Refining a minibinder against a fungal C2 domain-containing protein

A tryptophan with arginines for neighbours marks the binding site on the target, a C2 domain-containing protein from Mucoromycota. The binder is a helical miniprotein of 67 residues. Every structure and every shift in binding described here comes from computation, not experiment.

Target sequence: MTSDTLQIRMGVVAARGLAAADKTGFSDPYAVIRINGKKYTTKVVKQTLDPEWNFEFDINLHPGRLPSLIAITVWDKDTFGRDFLGEVSVPFKNVFDRNAGGSADGVARHYNDPENQMAWYTLNKRTEKSNVSGEVCLRFGFIEKAMRPCEEYMKAWDELIL

Starting binder: NLLRYLIRSLYSMTIKELKEFIAEISELISKNNGVGLDDMLILRDAAIERLDEAEEDEDYKRKKYGQ

Modelled complex:
């Protein structure tokens, strides 16, 4: 496994404090993640402003073919379309950066490391008229069978993003 | 921040304009071996991701009004 492909797992865990998109004072939120030509979509959580998705996927890491940007968009689902609830753009080189939107301590770890932290990212408007509020919770970590010390992951990360 | 400003400007572009922008920045990236390359790559990916989203929104419109 480790000799073939290095991977980072991304979690799109939850959102909180979302704007209400419909007349009932709630939304039916889901998230779309676009990265490196791929698209991932969470399930819809009905009638909430604080959805919990616990959605995960793995990003293959090949030097020379790394993603540049991770785009996360939160939508309110309706019958024939969707309403915008906010977005976050995370430069790939910033996924283990303390300043990348929250409580993350800037340390690359195995995804399942007990010390691996989630971070809350503020949702942004596209226009001044967009009704956007709240945050989305993301988690990042290396994923492989063995759990190595964070010092090894930080070294691998620093070499990878050169 | 200029990069953030430029990314936001992508949302005012049409599908045609996005395609033209992606072609232009891809050409600039191919000629650039140094300064500002990371920002150009980020901006190109933002434009590609915005284009895919814009095309998806057109598909929603076609499903709604095409039947």
């Amino acid at each position: 496994m480790t000799s073939d492909t290095l991977q980072i797992r991304m979690g799109v865990v939850a959102a909180r404090g979302l704007a209400a998109a419909d007349k009932t004072g709630f939304s039916d939120p889901y998230a779309v993640i676009r990265i490196n030509g791929k698209k991932y979509t969470t399930k819809v959580v009905k009638q909430t402003l604080d959805p919990e998705w616990n959605f995960e996927f793995d990003i293959n890491l090949h030097p020379g073919r790394l993603p540049s940007l991770i785009a996360i968009t939160v939508w309110d689902k309706d019958t024939f379309g969707r309403d915008f609830l906010g977005e976050v753009s995370v430069p790939f080189k910033n996924v283990f950066d303390r300043n990348a939107g929250g409580s993350a301590d800037g340390v690359a770890r195995h995804y399942n490391d007990p010390e691996n932290q989630m971070a809350w990212y503020t949702l942004n408007k596209r226009t001044e008229k967009s009704n956007v509020s709240g945050e989305v919770c993301l988690r990042f970590g290396f994923i492989e069978k063995a759990m190595r010390p964070c010092e090894e992951y930080m070294k691998a990360w620093d070499e990878l993003i050169l | 921040n200029l990069l953030r400003y430029l990314i936001r400007s992508l949302y005012s572009m049409t599908i045609k304009e996005l395609k033209e922008f992606i072609a232009e920045i891809s050409e600039l990236i191919s000629k650039n071996n140094g300064v500002g390359l990371d920002d150009m790559l980020i901006l190109r990916d933002a434009a590609i991701e915005r284009l895919d989203e814009a095309e998806e929104d057109e598909d929603y419109k076609r499903k709604k009004y095409g039947q």

The binder lays its third helix across the target's strands. Toward one end, its Ile42 and Asp45 meet target Ser68. Further along, its Glu53 rests on the tryptophan, Trp75, and a run of acidic side chains faces target Arg34, Lys39, Arg82 and Arg126. Tyr11 reaches in from the binder's first helix. Each round makes replacements in the template, meaning the best binder so far, and is judged against it.

1. Y11K with R50E is predicted to impair binding severely. In the template, Tyr11 hydrogen-bonds to target Glu87 and lies against target Arg126, which is also near the like charge of binder Arg50. The new charges look complementary on paper, but the variant cannot be placed reliably on the target, so its contacts offer no explanation.

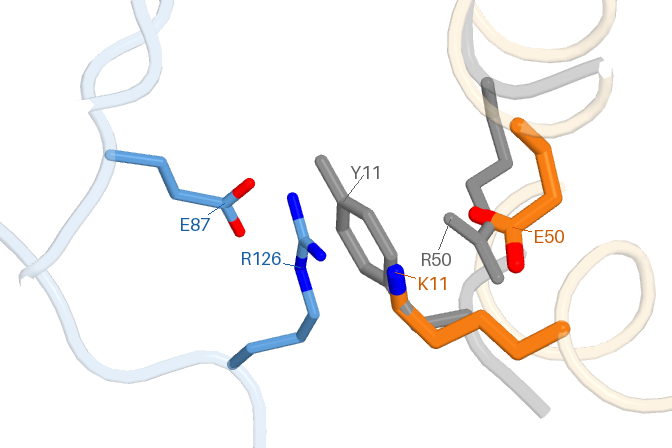
Y11K and R50E beside target Glu87 and Arg126, with old side chains in gray, new ones in orange and target residues in blue. Throughout, dashed lines are the polar contacts of just the one model drawn; the discussion ignores those that don't recur across predictions.

2. With L41Q and E53I, predicted affinity is much lower. Binder Glu53 formed salt bridges with target Arg34 and Arg126 and touched Trp75, whereas isoleucine only leans on Arg34. Position 41 grazes target Ser68 before and after, but binder Asp45 loses its hydrogen bond there. Either replacement could be responsible.

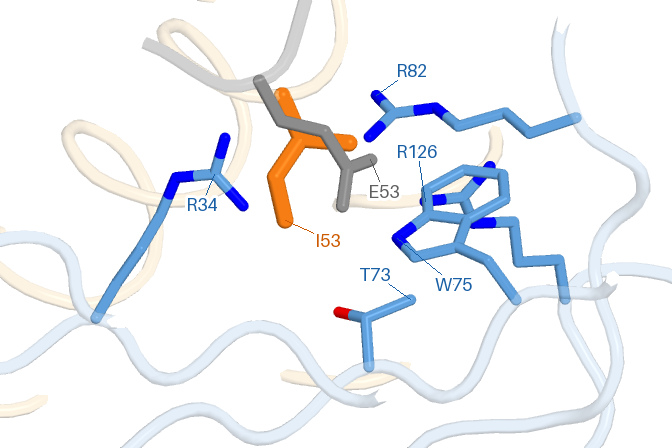
E53I among target Arg34, Trp75, Arg82 and Arg126.

3. D45E and R50E together are predicted to be deleterious. The longer Glu45 leaves target Ser68 to touch Leu69 and hydrogen-bond to the Asn36 backbone. Glu50 removes a like-charge pairing but hardly reaches target Arg126. Meanwhile binder Ile42 parts from target Leu69, and binder Glu53 from target Arg34, which may outweigh that relief.

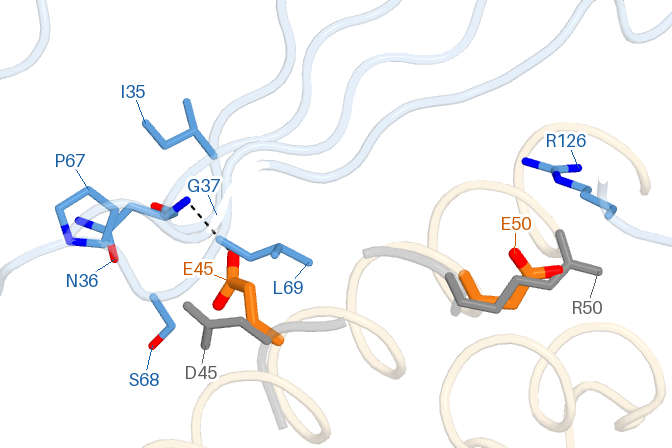
D45E and R50E with target Asn36, Ser68, Leu69 and Arg126.

4. Pairing D45E with A46Q lowers predicted affinity sharply. Gln46 packs against target Leu69 and hydrogen-bonds to Ser89, but Glu45 makes only faint contact. Binder Tyr11 and Ile42 lose packing on target Glu87 and Ser68, respectively. The added bulk at 46 may gain its contacts by unsettling others.

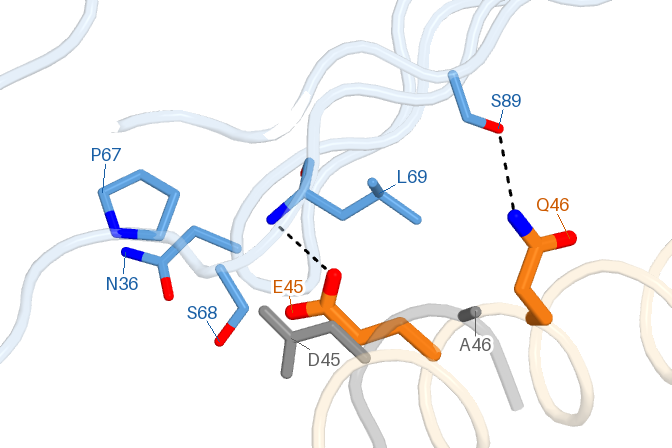
D45E and A46Q near target Asn36, Leu69 and Ser89.

5. D45E with E49V is predicted to improve binding. Val49 keeps the old glutamate's contact with target Arg34 and adds Ala71, a small nonpolar surface that plausibly suits valine. Glu45 settles on target Leu69, and binder Leu41 gains a backbone hydrogen bond to target Ser68, although binder Glu53 lets go of Arg34. Neither replacement is tested alone, and both pass into the new template.

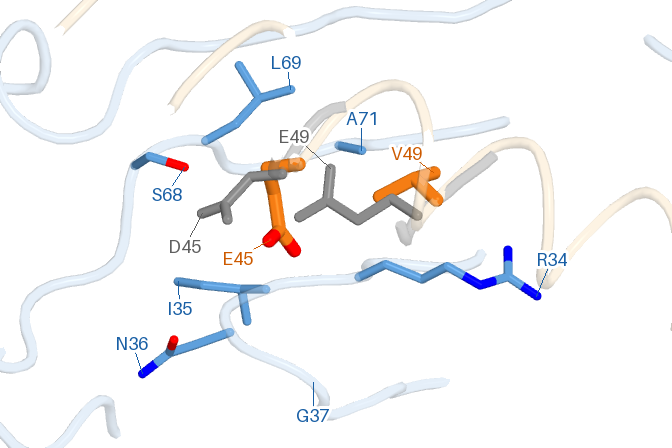
D45E and E49V against target Arg34, Ser68, Leu69 and Ala71.

6. Predicted affinity is lower with E56D and D57Q. Binder Glu56 forms salt bridges with target Arg34, Lys39 and Arg82, and the shorter aspartate misses Arg82. Neutral Gln57 also gives up the bridge that Asp57 made to that arginine. Both reach and charge appear to matter on this basic patch.

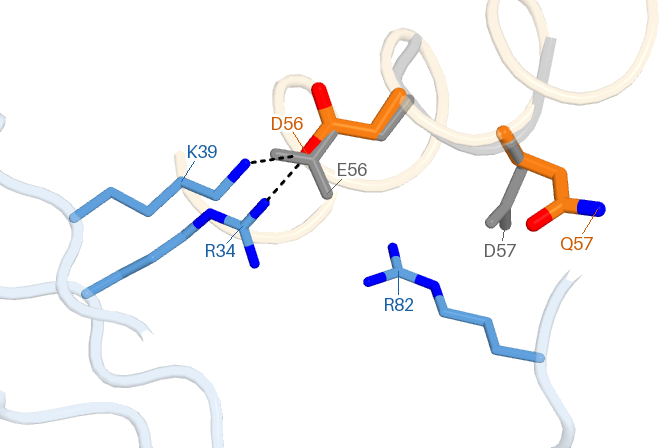
E56D and D57Q facing target Arg34, Lys39 and Arg82.

7. D52M plus E56P is predicted to be strongly deleterious. Met52, like the aspartate before it, only brushes target Arg34. Pro56 holds no lasting contact, and binder Asp57 and Tyr60 lose their links to target Arg82 and Gly81, respectively. Besides removing a charge, proline lacks the backbone amide hydrogen that a helix relies on, so it may distort this stretch.

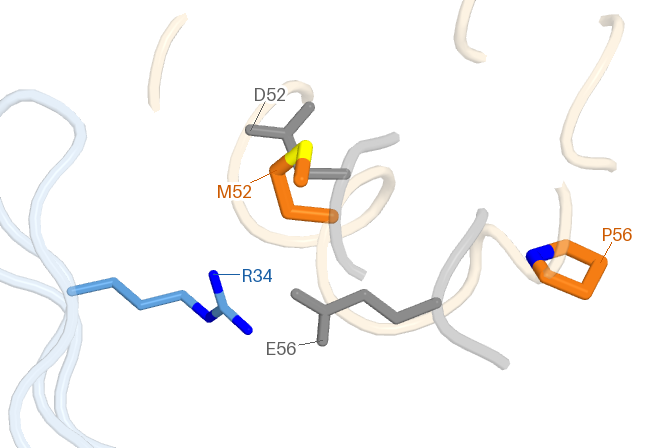
E56P and D52M near target Arg34, with the old binder laid onto the new pose.

8. E53R and E56Q are predicted to impair binding greatly. No dependable model of the complex emerges. The replacements remove acids that paired with the target's basic residues and add a positive charge where the binder met target Arg126, so lost attraction and new repulsion are reasonable guesses.

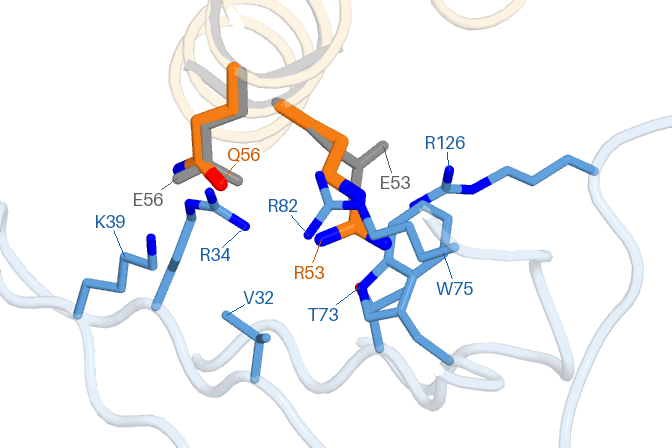
E53R and E56Q laid onto the template's pose, near target Arg34, Trp75, Arg82 and Arg126.

9. Combining V49E with E56Y gives much lower predicted affinity. Restoring glutamate at 49 forfeits the contact with target Ala71. Tyr56 lies against target Arg82 but cannot replace the salt bridges. The backbone hydrogen bond from binder Leu41 to target Ser68 also disappears, as does the packing of binder Tyr60 on Arg82.

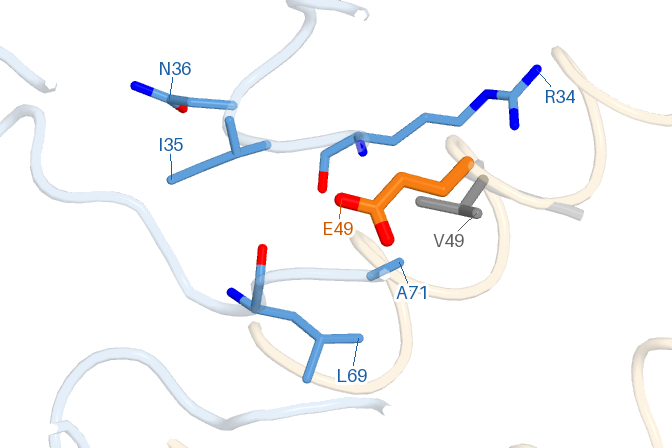
V49E beside target Arg34, Leu69 and Ala71.

10. Y11H with E56M is predicted to impair binding. His11 preserves the hydrogen bond to target Glu87 and the contact with Arg126, though it no longer packs against Glu87. Met56 touches target Arg82 without pairing charges. The missing acid is a plausible cost, even though binder Glu53 regains its bridge to target Arg34.

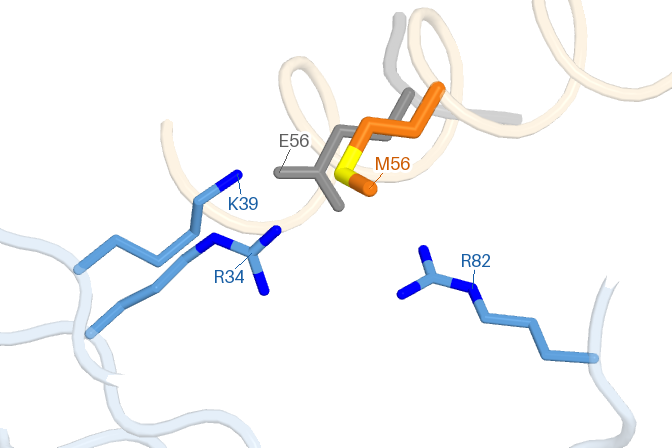
E56M among target Arg34, Lys39 and Arg82.

11. For E45L and V49W, the prediction is a large drop in affinity. Binder Glu45 had rested on target Leu69, and Val49 on target Arg34 and Ala71. The variant's placement is too uncertain to show what takes over. Tryptophan may fit poorly here, but the leucine could equally be at fault.

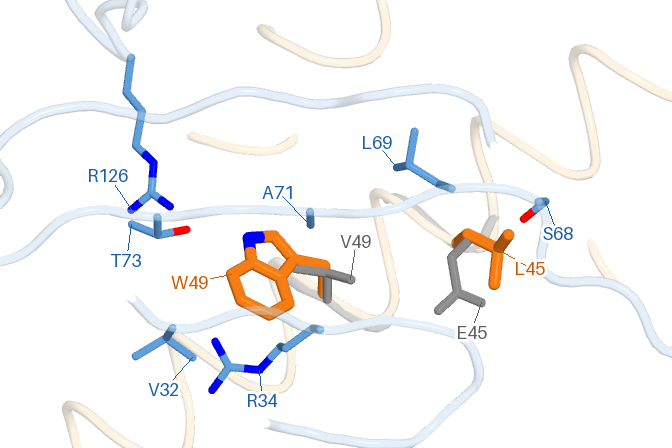
V49W and E45L laid onto the template's pose, by target Arg34, Leu69 and Ala71.

12. D38K with V49Y is predicted to be roughly neutral. Tyr49 spreads over target Arg34, Ile35, Leu69 and Ala71 and hydrogen-bonds to the backbone of Asn36 and Leu69, so a large ring can fit. Lys38 trades a salt bridge with target Lys93 for hydrogen bonds to the target backbone at Ile161 and Leu162. Gains and losses may cancel, and the template from round 5 stays.

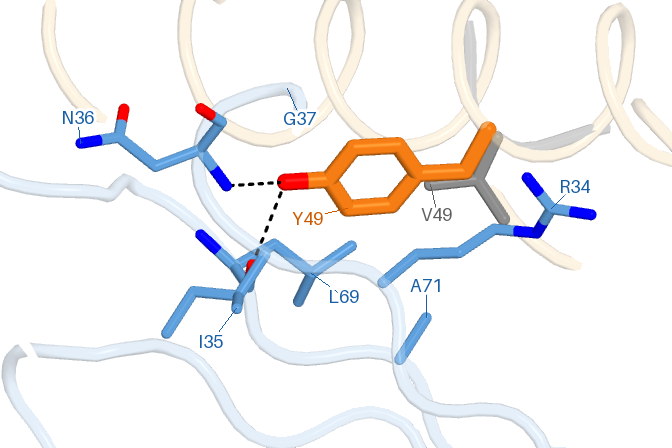
V49Y with target Arg34, Ile35, Asn36, Leu69 and Ala71.

13. K19E and L41F lower predicted affinity. Position 19, on the binder's second helix, has no stable target contact in either form. Phe41 only skims target Ser68 and lacks leucine's backbone hydrogen bond, while binder Ile42 slips off target Leu69. The ring may alter how this end of the helix sits.

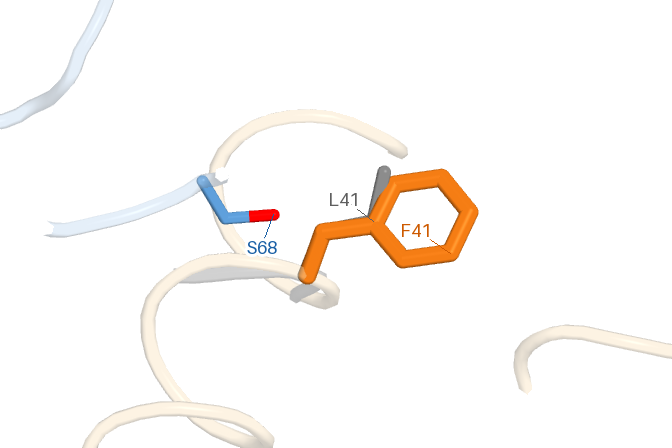
L41F next to target Ser68.

14. E53S together with D57E is predicted to be highly deleterious. Ser53 hydrogen-bonds to target Arg126 but no longer covers Trp75. Glu57 takes up contacts with both of those residues and abandons target Arg82. Supplying similar contacts from another turn of the helix apparently does not compensate.

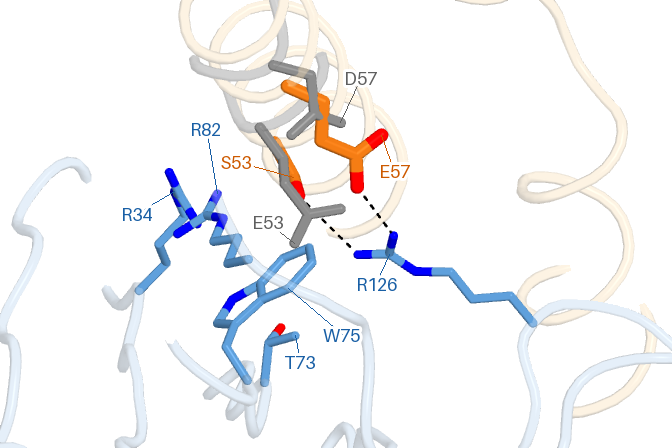
E53S and D57E around target Trp75, Arg82 and Arg126.

15. Predicted affinity falls steeply with E53D and D57F. Asp53 bridges to target Arg34, Arg82 and Arg126 but leaves Trp75. Phe57 finds no steady partner, and binder Tyr60 comes away from Arg82. Extra charge pairing at 53 seems unable to offset the lost packing and the missing acid at 57.

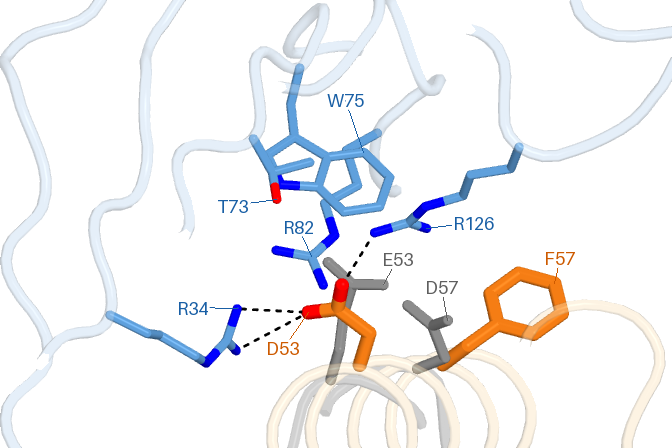
E53D and D57F with target Arg34, Trp75, Arg82 and Arg126.

16. I42S and D52Y are predicted to impair binding. Binder Ile42 spans target Ser68, Leu69 and Pro91. Serine keeps Leu69 and hydrogen-bonds to the Ser68 backbone, but falls short of Pro91. Tyr52 adds packing on target Arg34, and binder Arg4 gains a hydrogen bond to target Asn124. Losing nonpolar bulk at 42, or charge at 52, may outweigh these additions.

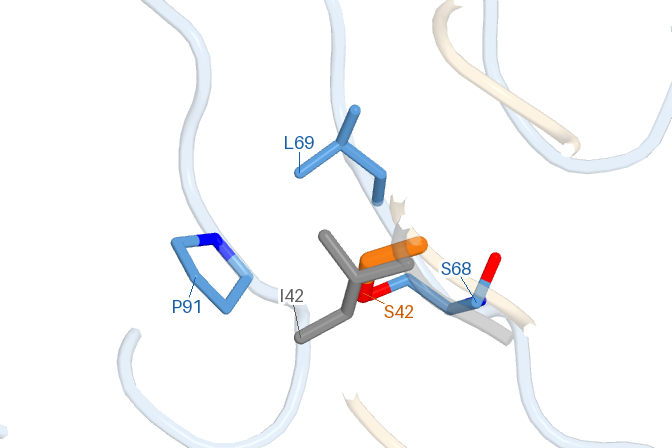
I42S against target Ser68, Leu69 and Pro91.

17. With E45V and Q67S, predicted affinity is far lower. Val45 still touches target Leu69, and the binder's last residue makes no persistent contact either way. Binder Leu41 loses its backbone bond to target Ser68, while binder Glu53 regains a bridge to target Arg34. These modest shifts do not explain so large a drop.

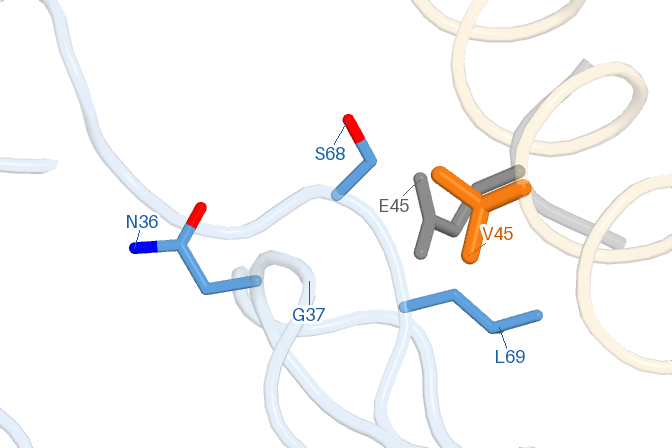
E45V near target Asn36, Ser68 and Leu69.

18. I7M with E53I is predicted to be beneficial. Ile53 gives up the salt bridge to target Arg126 but stays on Trp75, whose ring should suit a nonpolar partner. Met7 lightly touches target Leu69 and Ser89, where isoleucine had no regular contact, and binder Ile42 releases Leu69. Both replacements are kept. In round 2, Ile53 missed Trp75, so its value may depend on the template or the accompanying replacement.

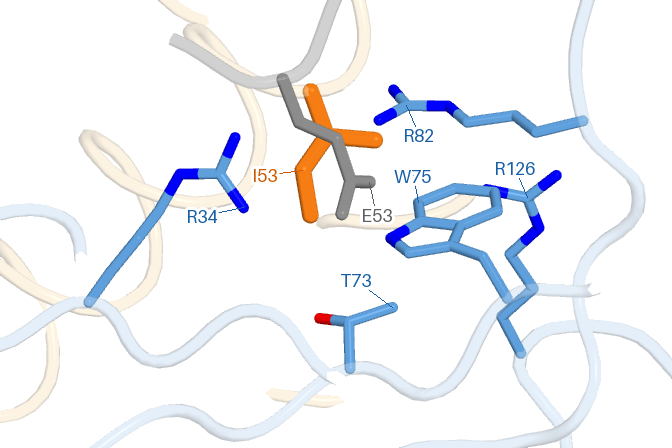
E53I with target Arg34, Thr73, Trp75, Arg82 and Arg126.

The best design overall comes from round 18. It carries I7M, D45E, E49V and E53I, its interface is modelled with confidence, and its predicted affinity is much higher than that of the starting binder.

Final binder: NLLRYLMRSLYSMTIKELKEFIAEISELISKNNGVGLDDMLILREAAIVRLDIAEEDEDYKRKKYGQ

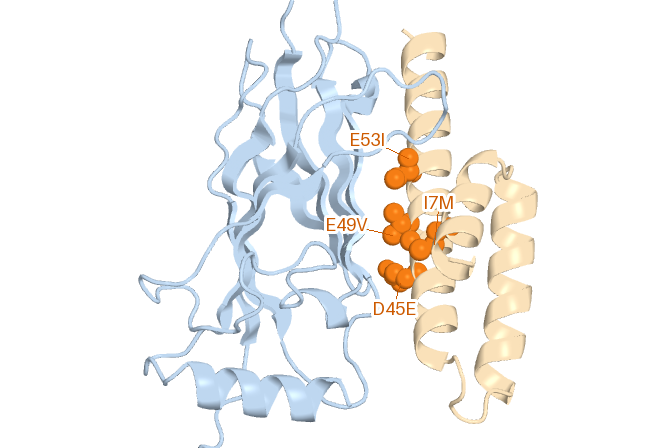
The whole final complex, with the target in pale blue, the binder in pale orange and side chains that differ from the start as orange spheres.

Against this target, the predictions favor a helix that combines nonpolar packing with well-placed acids. The binder's Glu56 and Asp57 serve the basic patch of target Arg34, Lys39 and Arg82, helped by Asp52. Every variant that alters 56 or 57 has lower predicted affinity, though each carries a second replacement. At the helix's other end, binder Asp38 pairs with target Lys93 but appears more negotiable.

For packing, the favored binder residues are Ile42 on target Ser68 and Pro91, valine or perhaps tyrosine at 49 over target Ala71, Ile53 on target Trp75, and Tyr60 on target Gly81 and Arg82. The predictions also favor keeping binder Tyr11 at target Glu87, Glu45 on target Leu69, and Leu41 with its backbone bond to target Ser68.

The choices to avoid, all judged from paired replacements, are proline in the contact helix, a short or positive residue at 53, added bulk at 41 or 46, and a nonpolar residue at 45. Making position 50 acidic brings no predicted gain in either pairing, despite nearby target Arg126. A new salt bridge or hydrogen bond is best weighed against the packing it displaces.